Student: How does this 66-residue minibinder sit on its target, a DUF4810 domain-containing protein from Aliiglaciecola litoralis?

Target: MYYWGNYSSTLYHYKKNLTDEKLAEHKKSLLEIITKSNELELNTPPGVYAELGYIYYNAGDFIKAEEYISLEAKTYPESQYFMNQILLKINENK

Starting binder: QISPSVQSKAFLLEMFIDFAGEKFGEKYEKLVEELREAVEDAVEKNDLEGLREVLNRLLSAVYENQ

The two are predicted to dock like this:
Amino acid sequence: MYYWGNYSSTLYHYKKNLTDEKLAEHKKSLLEIITKSNELELNTPPGVYAELGYIYYNAGDFIKAEEYISLEAKTYPESQYFMNQILLKINENK
Amino acid sequence: QISPSVQSKAFLLEMFIDFAGEKFGEKYEKLVEELREAVEDAVEKNDLEGLREVLNRLLSAVYENQ
Repeated sequence: MYYWGNYSSTLYHYKKNLTDEKLAEHKKSLLEIITKSNELELNTPPGVYAELGYIYYNAGDFIKAEEYISLEAKTYPESQYFMNQILLKINENK
Repeated sequence: QISPSVQSKAFLLEMFIDFAGEKFGEKYEKLVEELREAVEDAVEKNDLEGLREVLNRLLSAVYENQ
């Protein structure tokens, strides 16, 4: 069972209009999902950590990018291969 | 309505397909396009199992290429 909050709404609006404002709204939604999931003692849903990692990577915050990509790999083994490949890319850019 | 589980997995698979396309180059271009179309079809049908199949096909191709 997962807590998704406003995920669908903020994703839709960001994909429709790829602005910094809509990206910030989606990022806020992802962070709220993590906070609320922890409060509910639920795993963060699949993909949420990866999306945050991608956002931080594109913003040049490679420390946070590595942190979130690692969390996705740890939490969801089916993503581990691709998360590890992304981690190699992040480490090459440090 | 399309569930957030389907939306999130589709976004993640699009990222993985793009990565695989860059790594594998031209000889897997047909597979990459087929997988993109399969993701779009699964999203339209709210089909989480279709997305799992896309991931399995992608991982099989990756392991065969190594």

Tutor: Its first helix runs from target Trp4 and Tyr7 past Tyr54 to Phe82, and its third meets target Tyr81 and Phe82. All structures and outcomes here are computed, not measured. Each variant is compared with the template, the best design so far. Substitutions are always in the binder, and the residues they contact are the target's.

Student: Pro4 rests on target Trp4, Phe16 on Phe82 and Met83, and Lys23 grazes Tyr81 and Gln85. How would Pro4 to Tyr, Phe16 to Ile and Lys23 to Asn fare?

Tutor: Likely far worse than the template. No reliable pose emerges to show why.

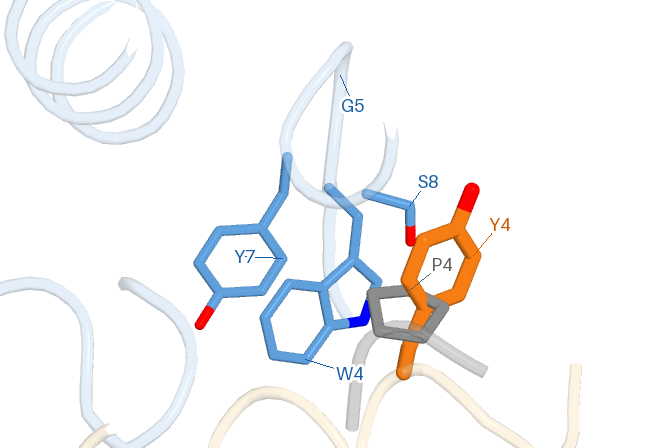
Pro4 to Tyr, with the old side chain gray, the new orange, and target residues including Trp4 and Tyr7 blue. In every panel, a dashed line is a polar contact in that particular model; the text goes by what most predictions agree on, which may be fewer bonds.

Student: Glu14 and Gln66 only brush target Lys15 and Tyr81, respectively. Suppose I claim Glu14 to Asp, Phe16 to Met and Gln66 to Val improve binding?

Tutor: I disagree; predicted binding is worse. Met16 keeps Phe82 but loses Met83, suggesting the ring fills this hydrophobic patch better.

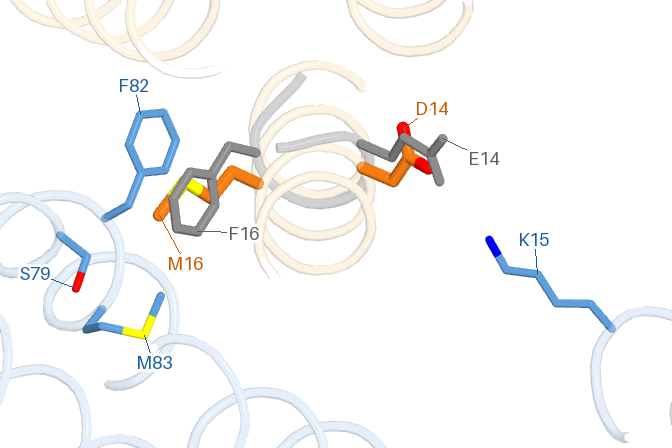
Phe16 to Met and Glu14 to Asp, with target Lys15, Phe82 and Met83.

Student: Ser5 skims target Trp4, and Met15 lies against Tyr54. Could Ser5 to Ile, Met15 to Ser and Phe16 to Ile cost some grip?

Tutor: Yes, the modelled grip loosens. The pose is uncertain, though shrinking two hydrophobic contact residues may contribute.

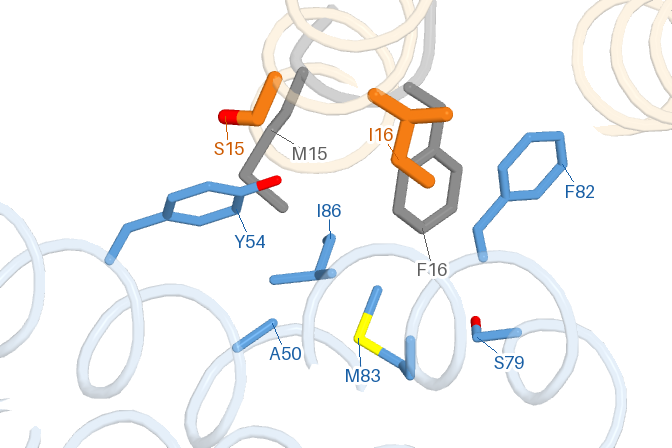
Phe16 to Ile and Met15 to Ser, with target Tyr54, Phe82 and Met83.

Student: Glu22 forms a salt bridge with target Lys89, while Lys9 and Leu55 graze Glu78. Could Lys9 to Arg, Met15 to His, Glu22 to Lys and Leu55 to Val weaken the interaction?

Tutor: Yes, they likely weaken it. The bridge disappears, and binder Val62 leaves Phe82. His15 still meets Tyr54, but may be too polar there.

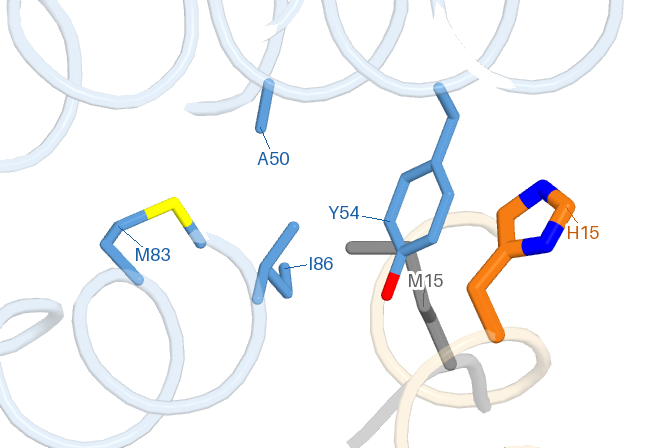
Met15 to His, with target Ala50 and Tyr54.

Student: Leu12 sits on target Gly47, and Val62 on Tyr81 and Phe82. How would Leu12 to Asp, Phe16 to Leu, Glu22 to Asp and Val62 to Ala do?

Tutor: Likely worse. Asp12 lies near Glu51 and Glu72, which probably repel it. Leu16 loses Met83, and the shorter Asp22 hardly reaches Lys89.

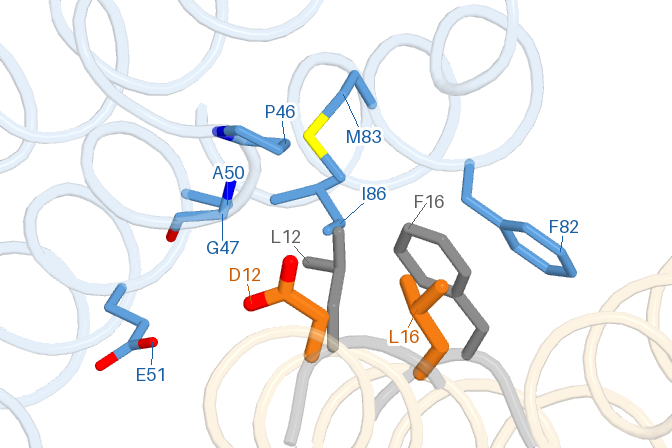
Leu12 to Asp and Phe16 to Leu, with target Gly47, Glu51 and Phe82.

Student: Phe19 and Leu58 both contact target Phe82, and Phe19 also meets Gln85. Would you agree that Pro4 to Leu, Phe19 to His and Leu58 to Ile make a better binder?

Tutor: No, it is predicted to be far worse. Without a dependable pose, the cause stays open.

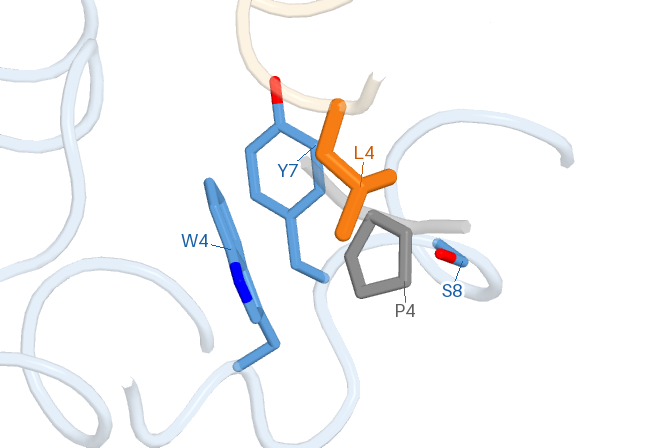
Pro4 to Leu, with target Trp4, Tyr7 and Ser8.

Student: Leu59 also leans on target Phe82. Could Lys9 to Thr, Glu14 to Leu, Lys23 to Gln and Leu59 to Ile loosen the grip?

Tutor: Yes, it is expected to loosen. The binder's placement is too uncertain to explain that.

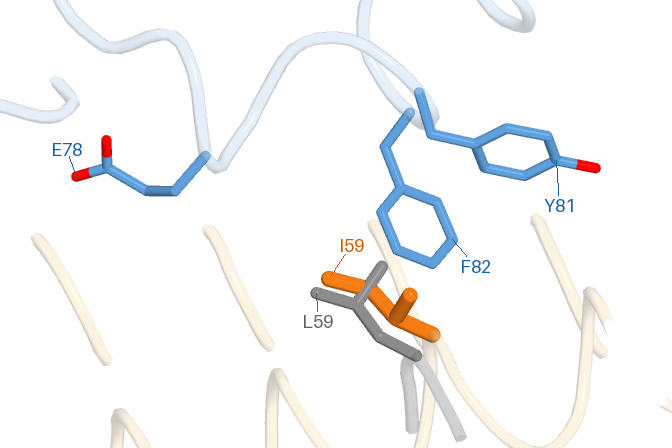
Leu59 to Ile, with target Glu78, Tyr81 and Phe82.

Student: Gln7 hydrogen-bonds to target Ser8, Phe11 lies against Glu51, and Tyr63 has no stable partner. Could Gln7 to Arg, Phe11 to Trp, Val62 to Ile and Tyr63 to Val weaken binding?

Tutor: Yes, they likely do. Losing the glutamine's hydrogen bond might matter, but there is no trustworthy pose to check.

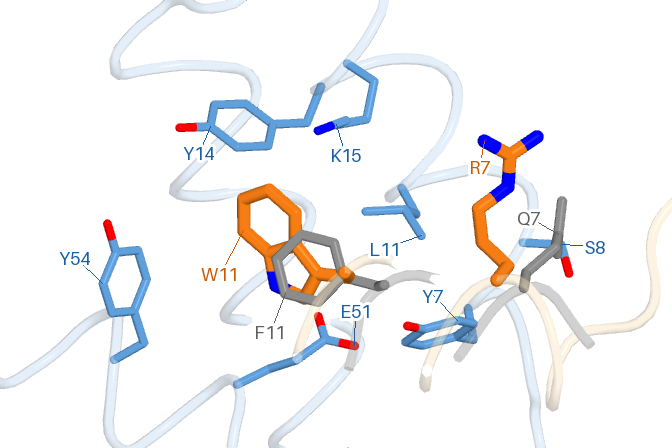
Phe11 to Trp and Gln7 to Arg, with target Ser8, Leu11 and Glu51.

Student: Back to Phe19, against target Phe82 and Gln85. How would Ser5 to Ala, Phe19 to Met and Tyr63 to Glu fare?

Tutor: Likely better, and all three enter the template. Met19 keeps both contacts and adds Ile86, perhaps because a flexible chain fits where a ring cannot. Ala5 and Glu63 gain no contacts, though either could contribute.

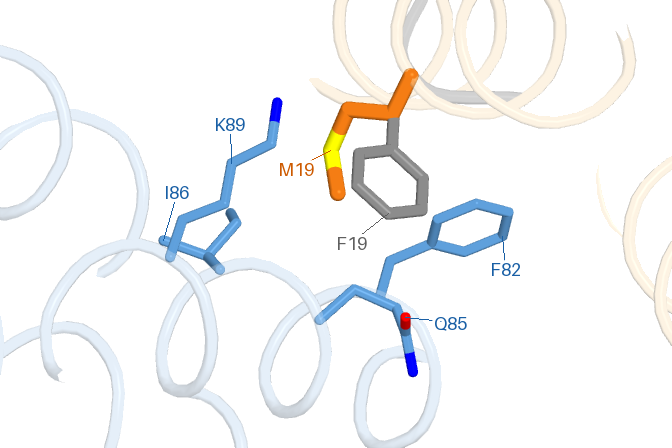
Phe19 to Met, with target Phe82, Gln85 and Ile86.

Student: Leu12 touches target Gly47, Leu55 now rests on Glu78, and Val62 on Tyr81. Say I claim Leu12 to Met, Leu55 to Gln and Val62 to Lys bind better?

Tutor: I disagree; the prediction is about equal, so the template stays. Met12 reaches Ser79 and Met83, and Gln55 meets Phe82, but binder Phe16 and Met19 lose some contacts, possibly cancelling the gains.

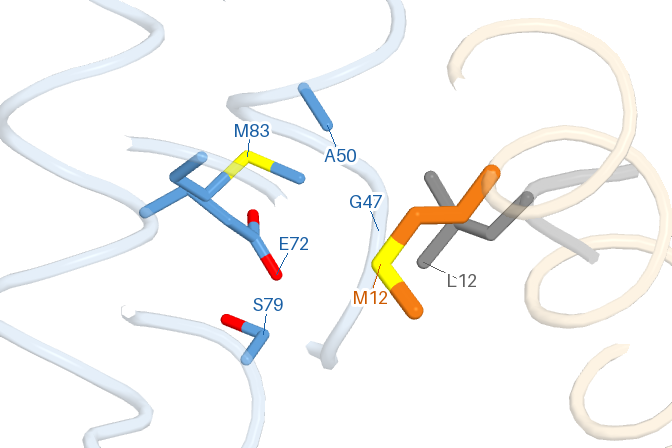
Leu12 to Met, with target Gly47, Ser79 and Met83.

Student: Pro4 contacts target Trp4 and Tyr7, Gln7 holds Ser8, and Leu58 meets Phe82. Could Pro4 to Arg, Gln7 to Glu and Leu58 to Glu cost grip?

Tutor: Yes, the predicted loss is large. No pose is convincing; placing three charges against uncharged partners may be costly.

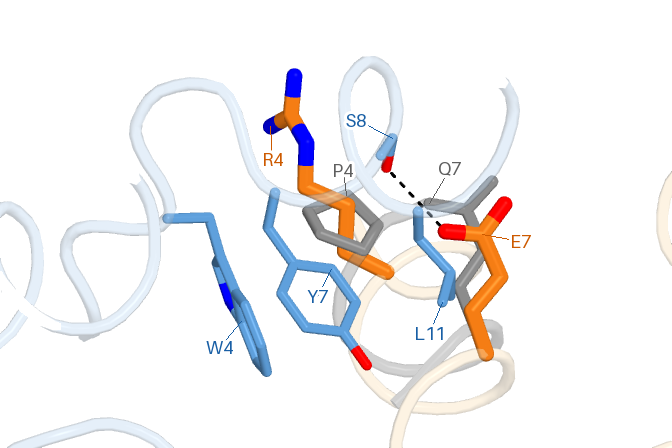
Pro4 to Arg and Gln7 to Glu, with target Trp4, Tyr7, Ser8 and Leu11.

Student: Ala5 skims target Trp4, and Met19 spans Phe82, Gln85 and Ile86. Could Ala5 to Lys, Gln7 to Leu, Met19 to Phe and Leu59 to Ala weaken the interaction?

Tutor: Yes, they likely weaken it. Leu7 cannot make the side-chain hydrogen bond to Ser8, and Phe19 trades Phe82 and Gln85 for Lys89. Either might contribute.

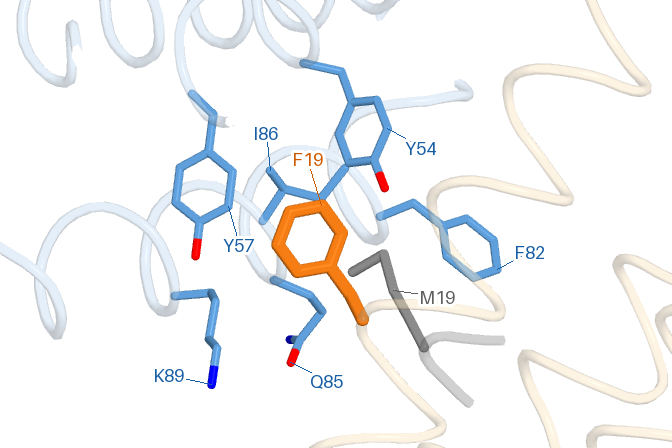
Met19 to Phe, with target Phe82, Gln85, Ile86 and Lys89.

Student: Phe11 meets target Glu51, Glu22 pairs with Lys89, Leu55 touches Glu78, and Leu58 touches Phe82. How would Phe11 to Glu, Glu22 to Lys, Leu55 to Lys and Leu58 to Phe compare?

Tutor: Likely better, and all four carry forward. The pose shifts: Glu11 lies against target Leu11 and forms a salt bridge with Lys15, while Lys55 meets Phe82. Lys22 and Phe58 have no lasting contacts. The new charge pair may help, and the old one appears dispensable here.

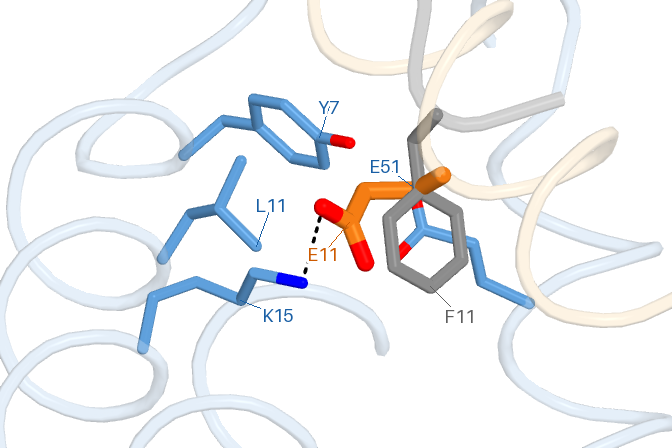
Phe11 to Glu, with target Leu11, Lys15 and Glu51.

Student: Met15 now touches target Glu51 and Tyr54, and Phe16 spans Phe82, Gln85, Ile86 and Lys89. Pro4 to Ile, Gln7 to Ser, Met15 to Val and Phe16 to Thr improve binding: agree or disagree?

Tutor: Disagree; computed binding is worse. Ser7 loses the hydrogen bond, Val15 keeps only Tyr54, and Thr16 only Phe82 and Ile86. These shorter side chains probably lack reach, and valine and threonine generally suit helices less well.

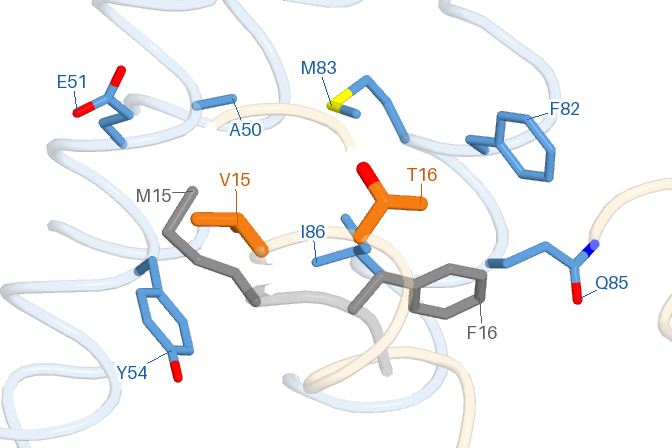
Phe16 to Thr and Met15 to Val, with target Tyr54, Phe82 and Ile86.

Student: Pro4 still rests on target Trp4 and Tyr7. Could Pro4 to Ala, Ala5 to Glu and Met15 to Ile cost grip?

Tutor: No, the expected grip stays about the same, and the template stands. Ala4 loses Tyr7 and Ile15 loses Glu51, but Glu5 gains Pro46, perhaps compensating.

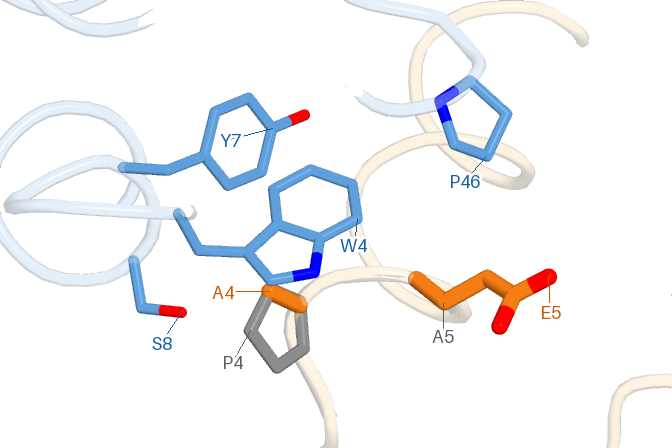
Pro4 to Ala and Ala5 to Glu, with target Trp4, Tyr7 and Pro46.

Student: Asp18 hydrogen-bonds to target Tyr54, and Glu63 now to Tyr81. Could Phe16 to Val, Asp18 to Asn and Glu63 to Leu weaken binding?

Tutor: Yes, likely by a lot. Both hydrogen bonds vanish, and Val16 misses Gln85 and Lys89. The losses plausibly add up.

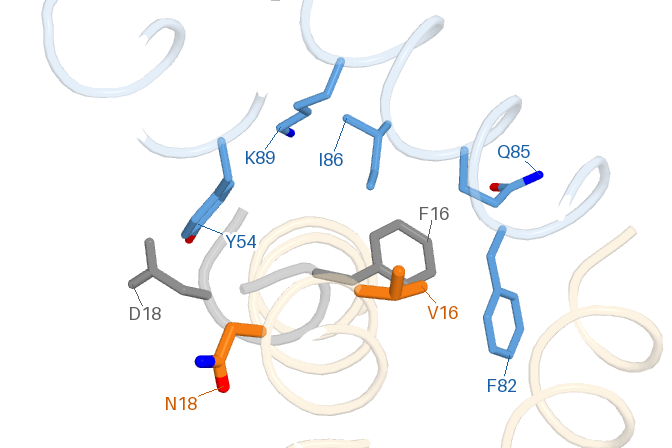
Phe16 to Val and Asp18 to Asn, with target Tyr54, Phe82 and Ile86.

Student: Leu13 grazes target Phe82, while Met15 and Asp18 both engage Tyr54. How would Leu13 to Tyr, Met15 to Leu and Asp18 to Ser fare?

Tutor: Likely better, making this the template. Tyr13 settles against Phe82, Leu15 adds Ala50, and binder Lys9 forms a salt bridge with Glu78. These gains seem to outweigh the hydrogen bond lost at position 18.

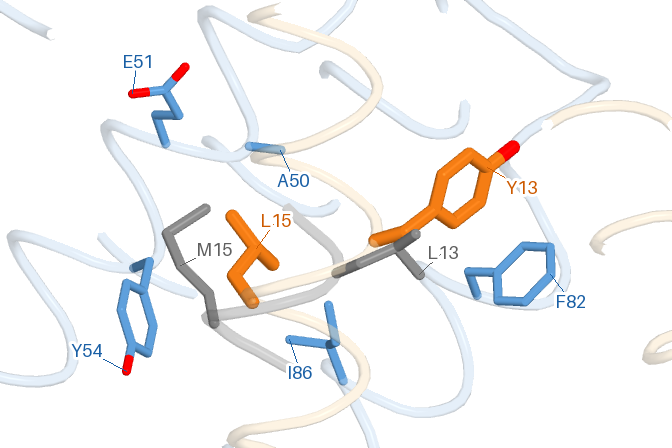
Met15 to Leu and Leu13 to Tyr, with target Ala50, Tyr54 and Phe82.

Student: Leu15 covers target Ala50, Glu51 and Tyr54; Met19 now reaches Tyr54, Tyr57, Ile86, Lys89 and Ile90. Lys23 brushes the helix around Leu88, and Val62 meets Tyr81. Would you agree that Leu15 to Gln, Met19 to Gly, Lys23 to Pro and Val62 to Tyr bind better?

Tutor: No, the prediction is far worse, with no reliable pose. Hydrophobic packing is probably lost, and glycine and proline may disrupt the helix.

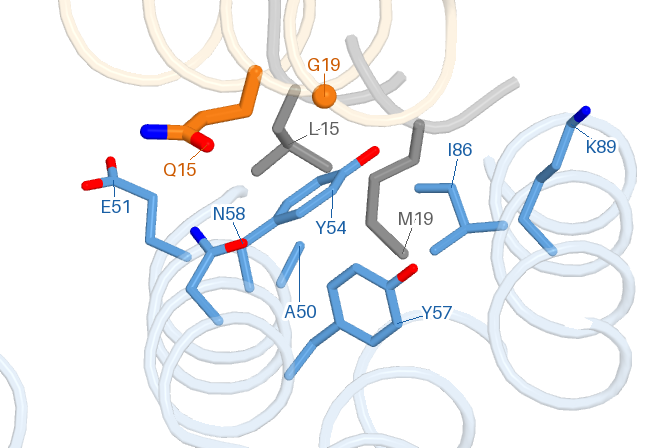
Leu15 to Gln and Met19 to Gly, with target Ala50, Tyr54, Tyr57 and Ile86.

Student: Which design is best overall?

Tutor: The current template, predicted to bind far better than the start. It carries Ala5, Glu11, Tyr13, Leu15, Ser18, Met19, Lys22, Lys55, Phe58 and Glu63.

Final binder: QISPAVQSKAELYELFISMAGKKFGEKYEKLVEELREAVEDAVEKNDLEGLREVKNRFLSAVEENQ

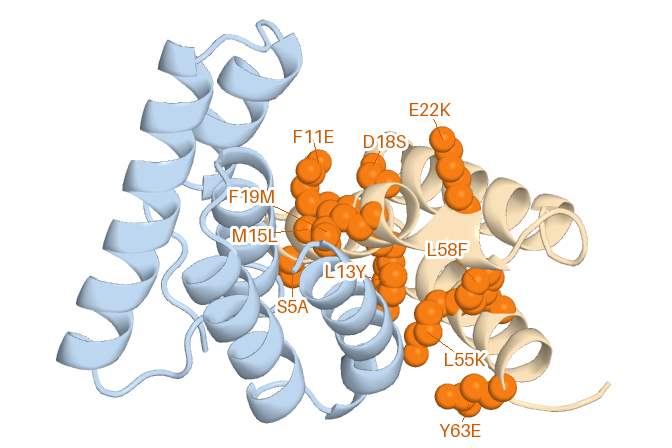
The final complex, with the target pale blue, the binder pale orange, and side chains differing from the start as orange spheres.

Student: What does this target want from a binder?

Tutor: Substitutions always come in groups here, so individual preferences are inferences. The predictions favor a hydrophobic face on the first helix: Leu12 and Leu15 near target Ala50, Tyr13 and Phe16 against Phe82, and flexible Met19 among Tyr54, Tyr57 and Ile86. The third helix supports it, with positions 55, 58, 59, 62 and 63 covering target Tyr81 and Phe82.

Around that face, they favor matched polar partners: binder Gln7 with target Ser8, binder Ser8 with the target's Pro46 backbone, binder Glu11 and Glu14 with Lys15, and binder Lys9 with Glu78. Every variant replacing Phe16 or Gln7 is predicted to be worse. The predictions also discourage an acid at binder position 12, polar residues at 15, and helix breakers within the first helix.